Client: The target is a PepSY domain-containing protein from Uabimicrobium amorphum, possibly just one domain of it.

Its sequence is: MGIFKVTFKLESEYENELLNQSALIERDVDADDLDMVYQILDEGDYTEHIDDSVVIDIDSEEKPIVVNIEYVKIVDSSGTVVYEE

My starting nanobody is: QVQLVESGGGSVQAGGSLRLSCAASGTTDSIKNMGWFRQAPGKEREGVAALHTGDGSTYYADSVKGRFTVSLDNAKNTVYLQMNSLKPEDTALYYCAAVTLTEPDDVTVTLRVYWGQGTQVTVSA

Modelled complex:
């Protein structure tokens, strides 16, 4: 087992919706198997960070009212896509 | 850091057209959304149009749909607002905005909104 590459979709929503944005971010997750990856990801707090994997910082006076993070793709250490929306 | 410089404002009679430009410089690869906002005297700033740089999706306020078009020239990092069939109620200071996402370290994702200085559009009856 080893390093899984997890792709998250990060969406931020603002009071003025024309400032909304969406982006993909990648993180490495060290786990014994895919079940452990799901356990780590499904128990995480997507609004701030997932077990210190993603930490959101806001560096402007305009602040989003919602930041949503969802994993959308997981690739195992062999390069095989094992989850994809 | 991102800097935004608007141009193309001016005075026009109702029914006329103007094209605004917003040139972005600096760490422009971090920009996820570029858009246009406007503020008329005594009113709150409102969104006009936006373009998401990833998939090219465009969004418009109801008051401008069918009259305004937002577009992006990736090679110049410049967003445009084509304004047709202008009305006196379109009179406002028009601002460009960019929403950025950066990753300063392995865990942190930083979100920031940048604004330009504004360009005046005046539409006379």
């Amino acid at each position: 087992m080893g390093i899984f590459k997890v792709t998250f979709k990060l969406e931020s929503e603002y009071e003025n919706e024309l400032l909304n944005q969406s982006a993909l971010i990648e993180r490495d997750v060290d786990a014994d198997d895919l079940d452990m990856v799901y356990q780590i990801l499904d128990e995480g707090d997507y609004t701030e960070h997932i077990d210190d994997s993603v930490v959101i910082d806001i560096d402007s006076e305009e602040k989003p009212i919602v930041v949503n993070i969802e994993y959308v793709k997981i690739v195992d250490s062999s390069g095989t896509v094992v989850y994809e929306e | 850091q991102v800097q935004l410089v608007e141009s193309g404002g001016g005075s026009v009679q109702a029914g006329g057209s103007l094209r605004l430009s917003c040139a972005a410089s600096g760490t422009t690869d971090s920009i996820k959304n570029m858009g246009w906002f406007r503020q008329a005297p005594g009113k709150e700033r409102e969104g006009v149009a936006a373009l998401h740089t990833g998939d090219g999706s465009t969004y418009y306020a109801d008051s401008v749909k069918g009259r305004f078009t937002v577009s992006l020239d990736n090679a110049k990092n410049t967003v445009y607002l084509q304004m047709n069939s202008l009305k006196p109620e379109d009179t406002a200071l028009y601002y460009c905005a960019a929403v950025t996402l950066t990753e300063p370290d392995d865990v942190t994702v930083t979100l920031r909104v940048y604004w330009g200085q504004g360009t005046q559009v005046t539409v006379s009856a």

What does the site look like?

Consultant: It combines exposed strands, a short helix carrying L18 and L19, and an acidic loop from D57 to E62. The nanobody's CDR3 pairs with a strand edge around target V55, while CDR1, CDR2 and framework F37 gather around the helix. Numbering is sequential along each chain, not an antibody scheme. All structures and binding changes here are computed, not measured.

Client: What does A97G+V99T in CDR3 do?

Consultant: Predicted affinity is higher, and this variant becomes the baseline. A97 only grazes target L19, and glycine makes no steady contact. T99 keeps valine's contacts with target Y14 and Q21, but trades packing against L19 for a hydrogen bond to its backbone. Binder W115 gains contact with L19, while binder N33 loses its bonds to the L19 and N20 backbone. Threonine plausibly suits this partly polar spot by offering a hydroxyl at valine's size, though neither change is tested alone.

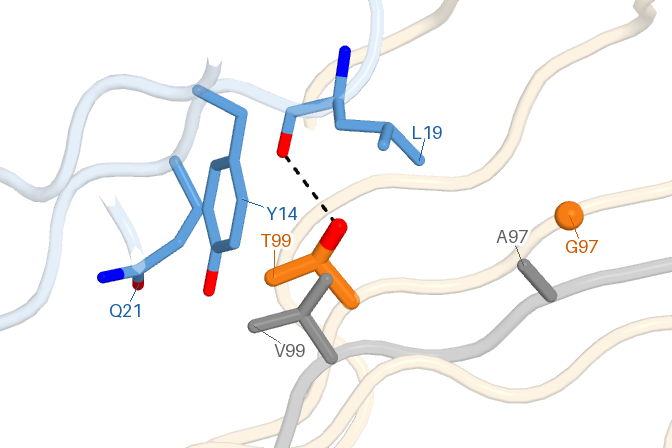
A97G+V99T is shown near target Y14, L19 and Q21, with old side chains gray, new ones orange and target residues blue. Throughout, dashed lines are the polar contacts of just the one model drawn; the description keeps to bonds found in a majority of the models.

Client: And A50I, in CDR2?

Consultant: Predicted binding is greatly reduced. Both side chains touch target L18, but with isoleucine, binder N33 and H52 lose their hydrogen bonds to the target backbone, and K32 leaves target A23. The extra bulk probably pushes these neighbors away.

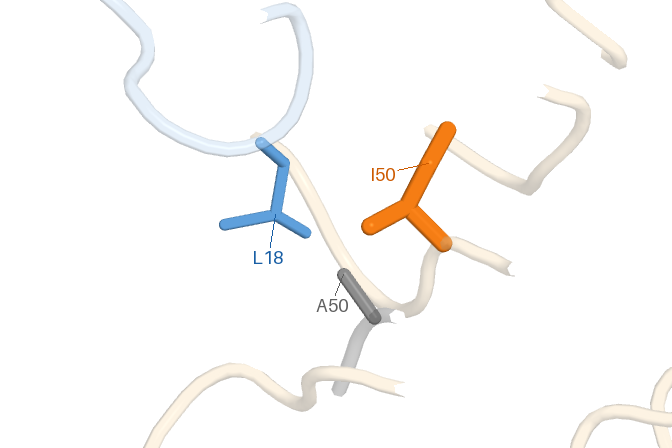
A50I is shown beside target L18.

Client: How about N33S+D106M?

Consultant: The pair is computed to be strongly unfavorable. In CDR1, the shorter serine loses asparagine's hydrogen bond to the target L18 backbone. In CDR3, methionine keeps the backbone bond to target R27. Binder Y59 gains contacts with target E17 and L18, but T99 lets go of target Y14 and L19. A looser grip around the helix is a likely cause, although the changes cannot be separated.

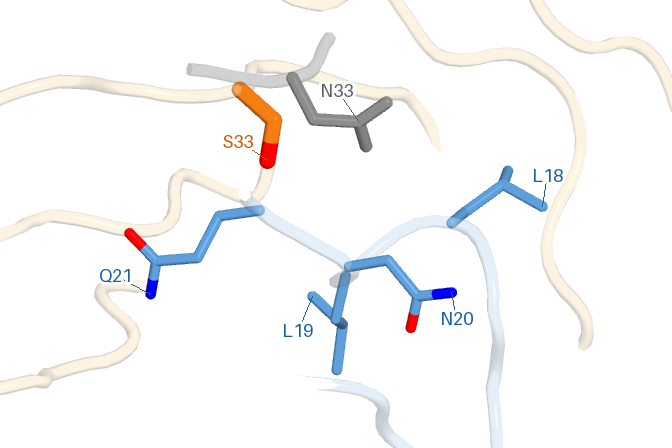
N33S is shown with target L18, L19, N20 and Q21.

Client: What happens with T99H+V113L, both in CDR3?

Consultant: Predicted affinity is much lower. Histidine retains threonine's contacts and adds hydrogen bonds to target Y14 and Q21. However, L113 lacks valine's contact with Y14, and binder W115 and K32 lose target L19 and A23, respectively. The larger side chains may crowd this area despite the added bonds.

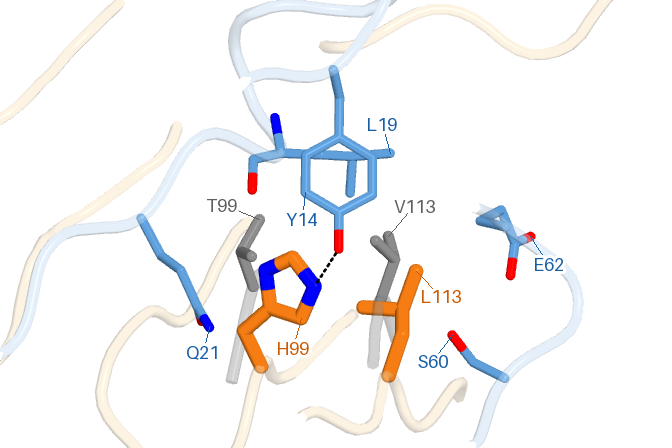
T99H+V113L is shown among target Y14, L19, Q21 and E62.

Client: What about L111F, in the stretch of CDR3 that runs along the strand?

Consultant: It is predicted to be damaging. Leucine rests against target I58, with a backbone bond to D59. Phenylalanine keeps both, reaches target L10, S12, I56 and V67, and adds a backbone bond to D57. These richer contacts do not explain the result.

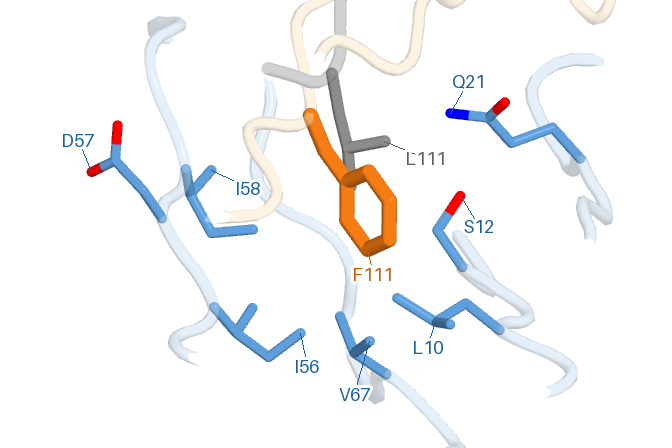
L111F is shown with target L10, S12, I56, I58 and V67.

Client: And T108P, in the same stretch?

Consultant: Predicted binding is sharply reduced. Threonine only brushes target R27 and D57. Proline settles against target V55, but neighboring binder V107 loses its backbone bond to R27. Proline restricts the backbone and lacks an amide hydrogen, so it may distort this extended segment.

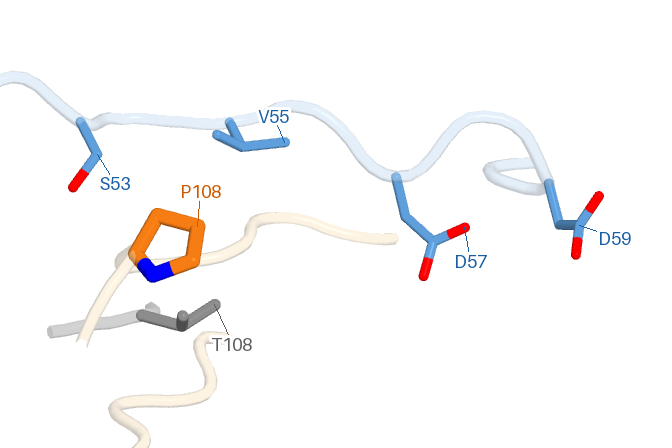
T108P is shown near target S53, V55 and D57.

Client: What does V109I do next door?

Consultant: Predicted binding is improved, so V109I joins A97G+V99T in the baseline. Valine contacts target I25 and I56 and pairs its backbone with D57. Isoleucine instead nestles among target L10, I25 and V54 and pairs with S53 and V55. The strand pairing therefore shifts, and the extra carbon may fill this hydrophobic patch better in the new alignment.

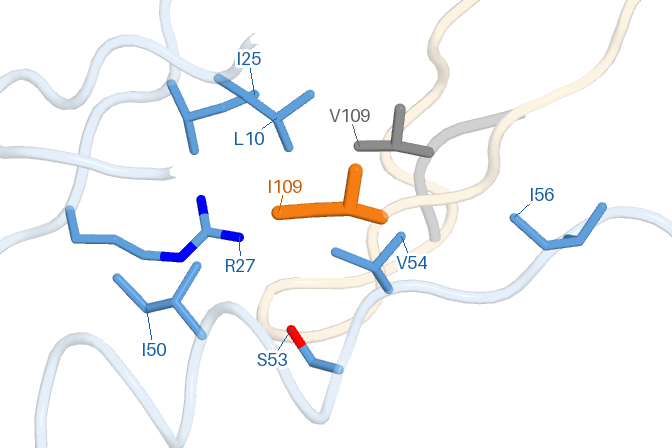
V109I is shown among target L10, I25, S53, V54 and I56.

Client: How does D106S compare with that baseline?

Consultant: Predicted binding is essentially unchanged, and the change is not carried forward. Aspartate and serine both make only glancing contact with target R27, suggesting that the negative charge contributes little here.

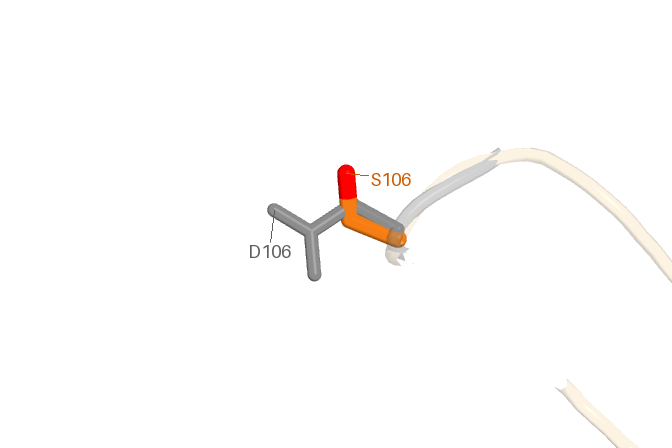
D106S is shown with no target residue close enough to draw.

Client: What about L101M+L111I in CDR3?

Consultant: This variant is predicted to be severely damaging. M101 keeps target L10 but exchanges I25 for A23. I111 gives up leucine's hydrophobic partners, target V54 and I56, for S12, and its backbone pairing slides from V55 and D57 to D57 and D59. Side-chain shape seems to matter beyond hydrophobicity, though either change could be responsible.

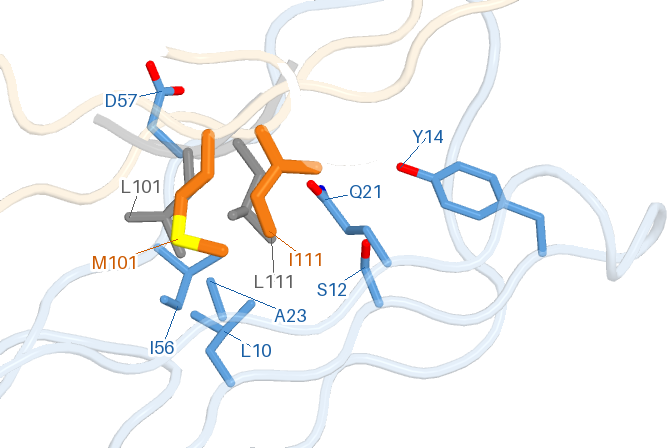
L101M+L111I is shown with target L10, S12, A23, I56 and D57.

Client: And E103P+I109W, also in CDR3?

Consultant: Predicted affinity is far lower. Proline removes glutamate's salt bridge to target R27 and finds no lasting contact. Tryptophan keeps target I25 but swaps L10 and V54 for I56, with its backbone pairing moving to V55 and D57. The lost charge, the stiffer loop or the bulky ring could each contribute.

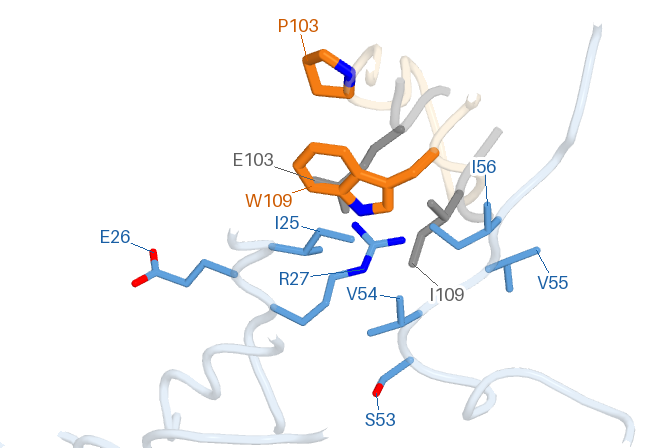
E103P+I109W is shown near target I25, R27, V54 and I56.

Client: What does D106W do?

Consultant: It is computed to be highly unfavorable. Where aspartate hardly engages, tryptophan reaches target H49 and forms a backbone bond to R27, while binder V107 loses its own bond to R27. Since serine is tolerated, added bulk is a likelier cause than lost charge.

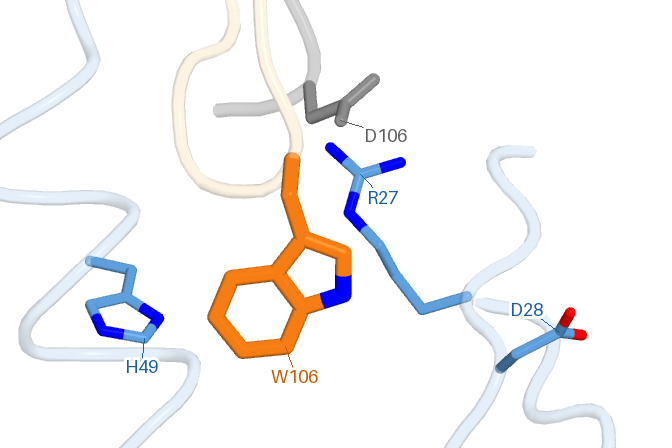
D106W is shown with target R27, D28 and H49.

Client: How does R112S fare, further along CDR3?

Consultant: Predicted affinity is lower. Arginine lies along target D57, D59 and S60, forming a salt bridge with D57. Serine touches D59 and bonds to its backbone, but offers the acidic loop no positive charge. The strand pairing also slips toward its starting alignment, so arginine may help hold it in place.

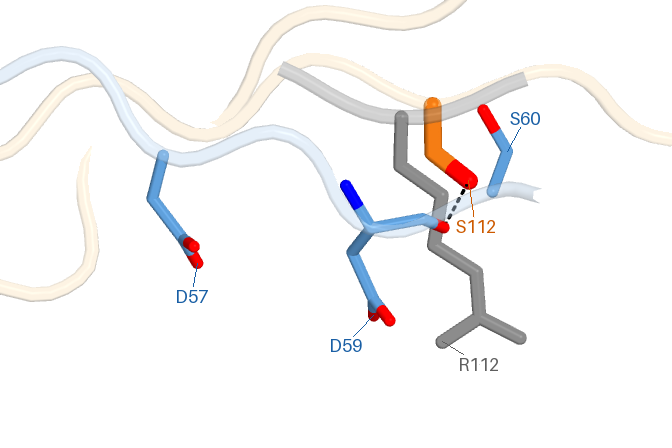
R112S is shown beside target D57, D59 and S60.

Client: And R112P?

Consultant: Here predicted binding is heavily reduced. The salt bridge again disappears, leaving only a faint contact with target S60. Binder L111 also loses its backbone bond to target D57, as V107 does to target R27. Backbone distortion on top of the lost charge would explain why proline fares worse than serine.

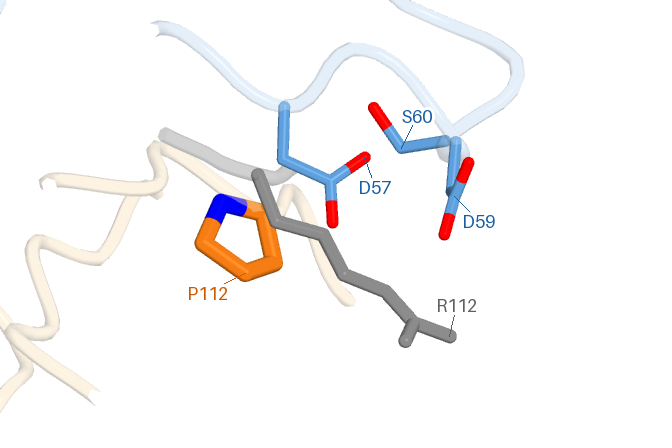
R112P is shown beside target D57, D59 and S60.

Client: What happens with L101F+V113Y?

Consultant: The combination is predicted to be very damaging. In the baseline, L101 contacts target L10 and I25, while V113 sits against target Y14 and E62. The variant has no reliably predicted binding arrangement, so its contacts are unknown. The aromatic rings may be too large, but that is conjecture.

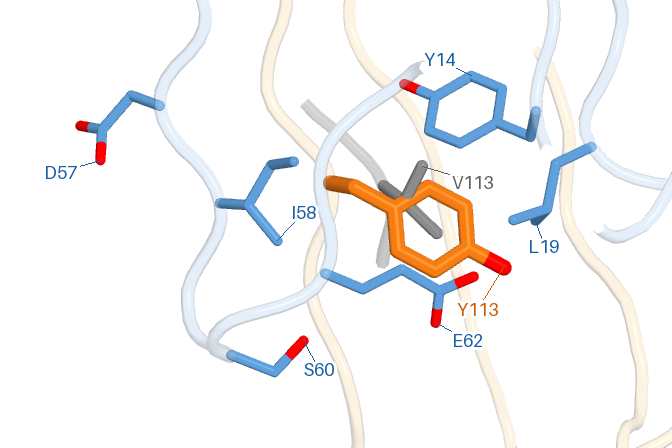
V113Y is shown with target Y14, L19, S60 and E62.

Client: What about A50N+Y59V in CDR2?

Consultant: Predicted affinity is much lower. Binder A50 normally rests against target L18, which binder Y59 only skims. This variant's placement is also too uncertain to read contacts from. A larger, polar asparagine may suit that leucine poorly, but Y59V could matter too.

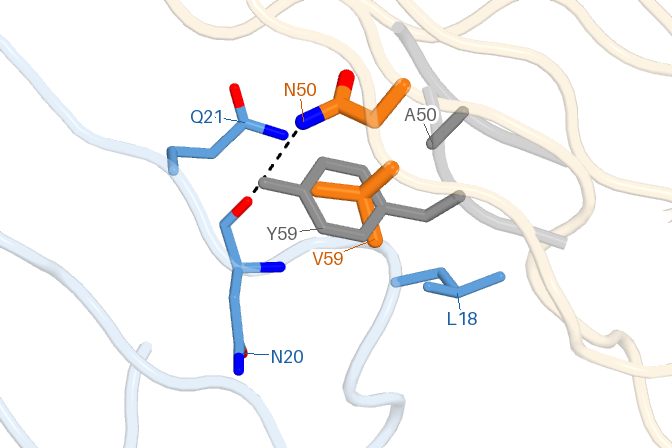
A50N+Y59V is shown near target L18, N20 and Q21.

Client: And A50W alone?

Consultant: That is computed to be strongly unfavorable. Tryptophan extends alanine's contact with target L18 to L19 and bonds to the L18 backbone. Yet binder K32, N33 and H52 lose the same contacts as with A50I. This suggests that position 50 must stay small for its neighbors to reach the target.

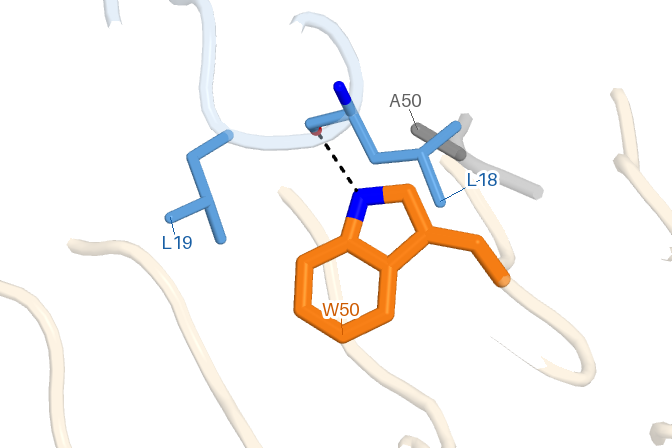
A50W is shown beside target L18 and L19.

Client: What does H52W+L111I do?

Consultant: Predicted binding is greatly reduced. In CDR2, W52 preserves histidine's bond to the target N20 backbone and adds contact with L18. I111 again loses target V54 and I56 and shifts its pairing, while binder K32, T99 and L101 lose target A23, Y14 and L10, respectively. Both variants containing L111I fare badly, which casts suspicion on it without isolating it.

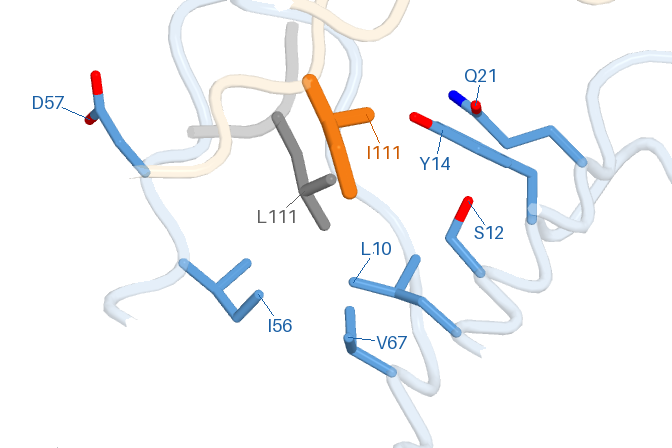
L111I is shown with target L10, S12, I56 and D57.

Client: Which design comes out best overall?

Consultant: A97G+V99T+V109I, with higher predicted affinity than the start and a confidently modelled interface. Whether it really binds is unknown.

Its sequence is: QVQLVESGGGSVQAGGSLRLSCAASGTTDSIKNMGWFRQAPGKEREGVAALHTGDGSTYYADSVKGRFTVSLDNAKNTVYLQMNSLKPEDTALYYCGATTLTEPDDVTITLRVYWGQGTQVTVSA

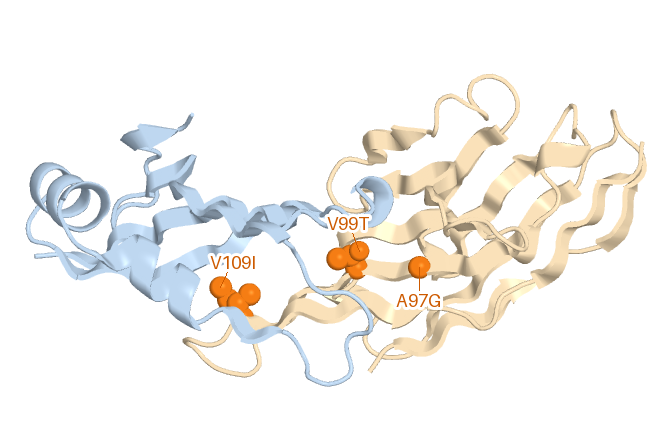
The whole final complex is shown with the target pale blue, the binder pale orange and side chains that differ from the start as orange spheres.

Client: So what does this target want from a binder?

Consultant: The predictions favor a CDR3 that pairs with the target backbone from S53 to D57 and presents medium-sized aliphatic side chains. Binder L101, I109 and L111 together cover target L10, I25, V54 and I56. Complementary charges flank them, with binder E103 meeting target R27 and binder R112 meeting target D57.

Around the target's L18 and L19 helix, they favor a close fit from the binder: a small A50, hydrophobic support from F37 and W115, and hydrogen bonds to the target backbone from N33, H52 and T99, the last introduced alongside G97. Compact V113 suits the space by target Y14.

They argue against proline at binder positions 108 and 112, losing the arginine at 112, and extra bulk at 50, 106 or 111. Larger residues at 99, 101 and 113, and tryptophan at 52 or 109, also look risky, though that evidence comes only from paired changes. Added contacts often accompany lower predicted affinity here, so judge each change by what it displaces as well as what it touches.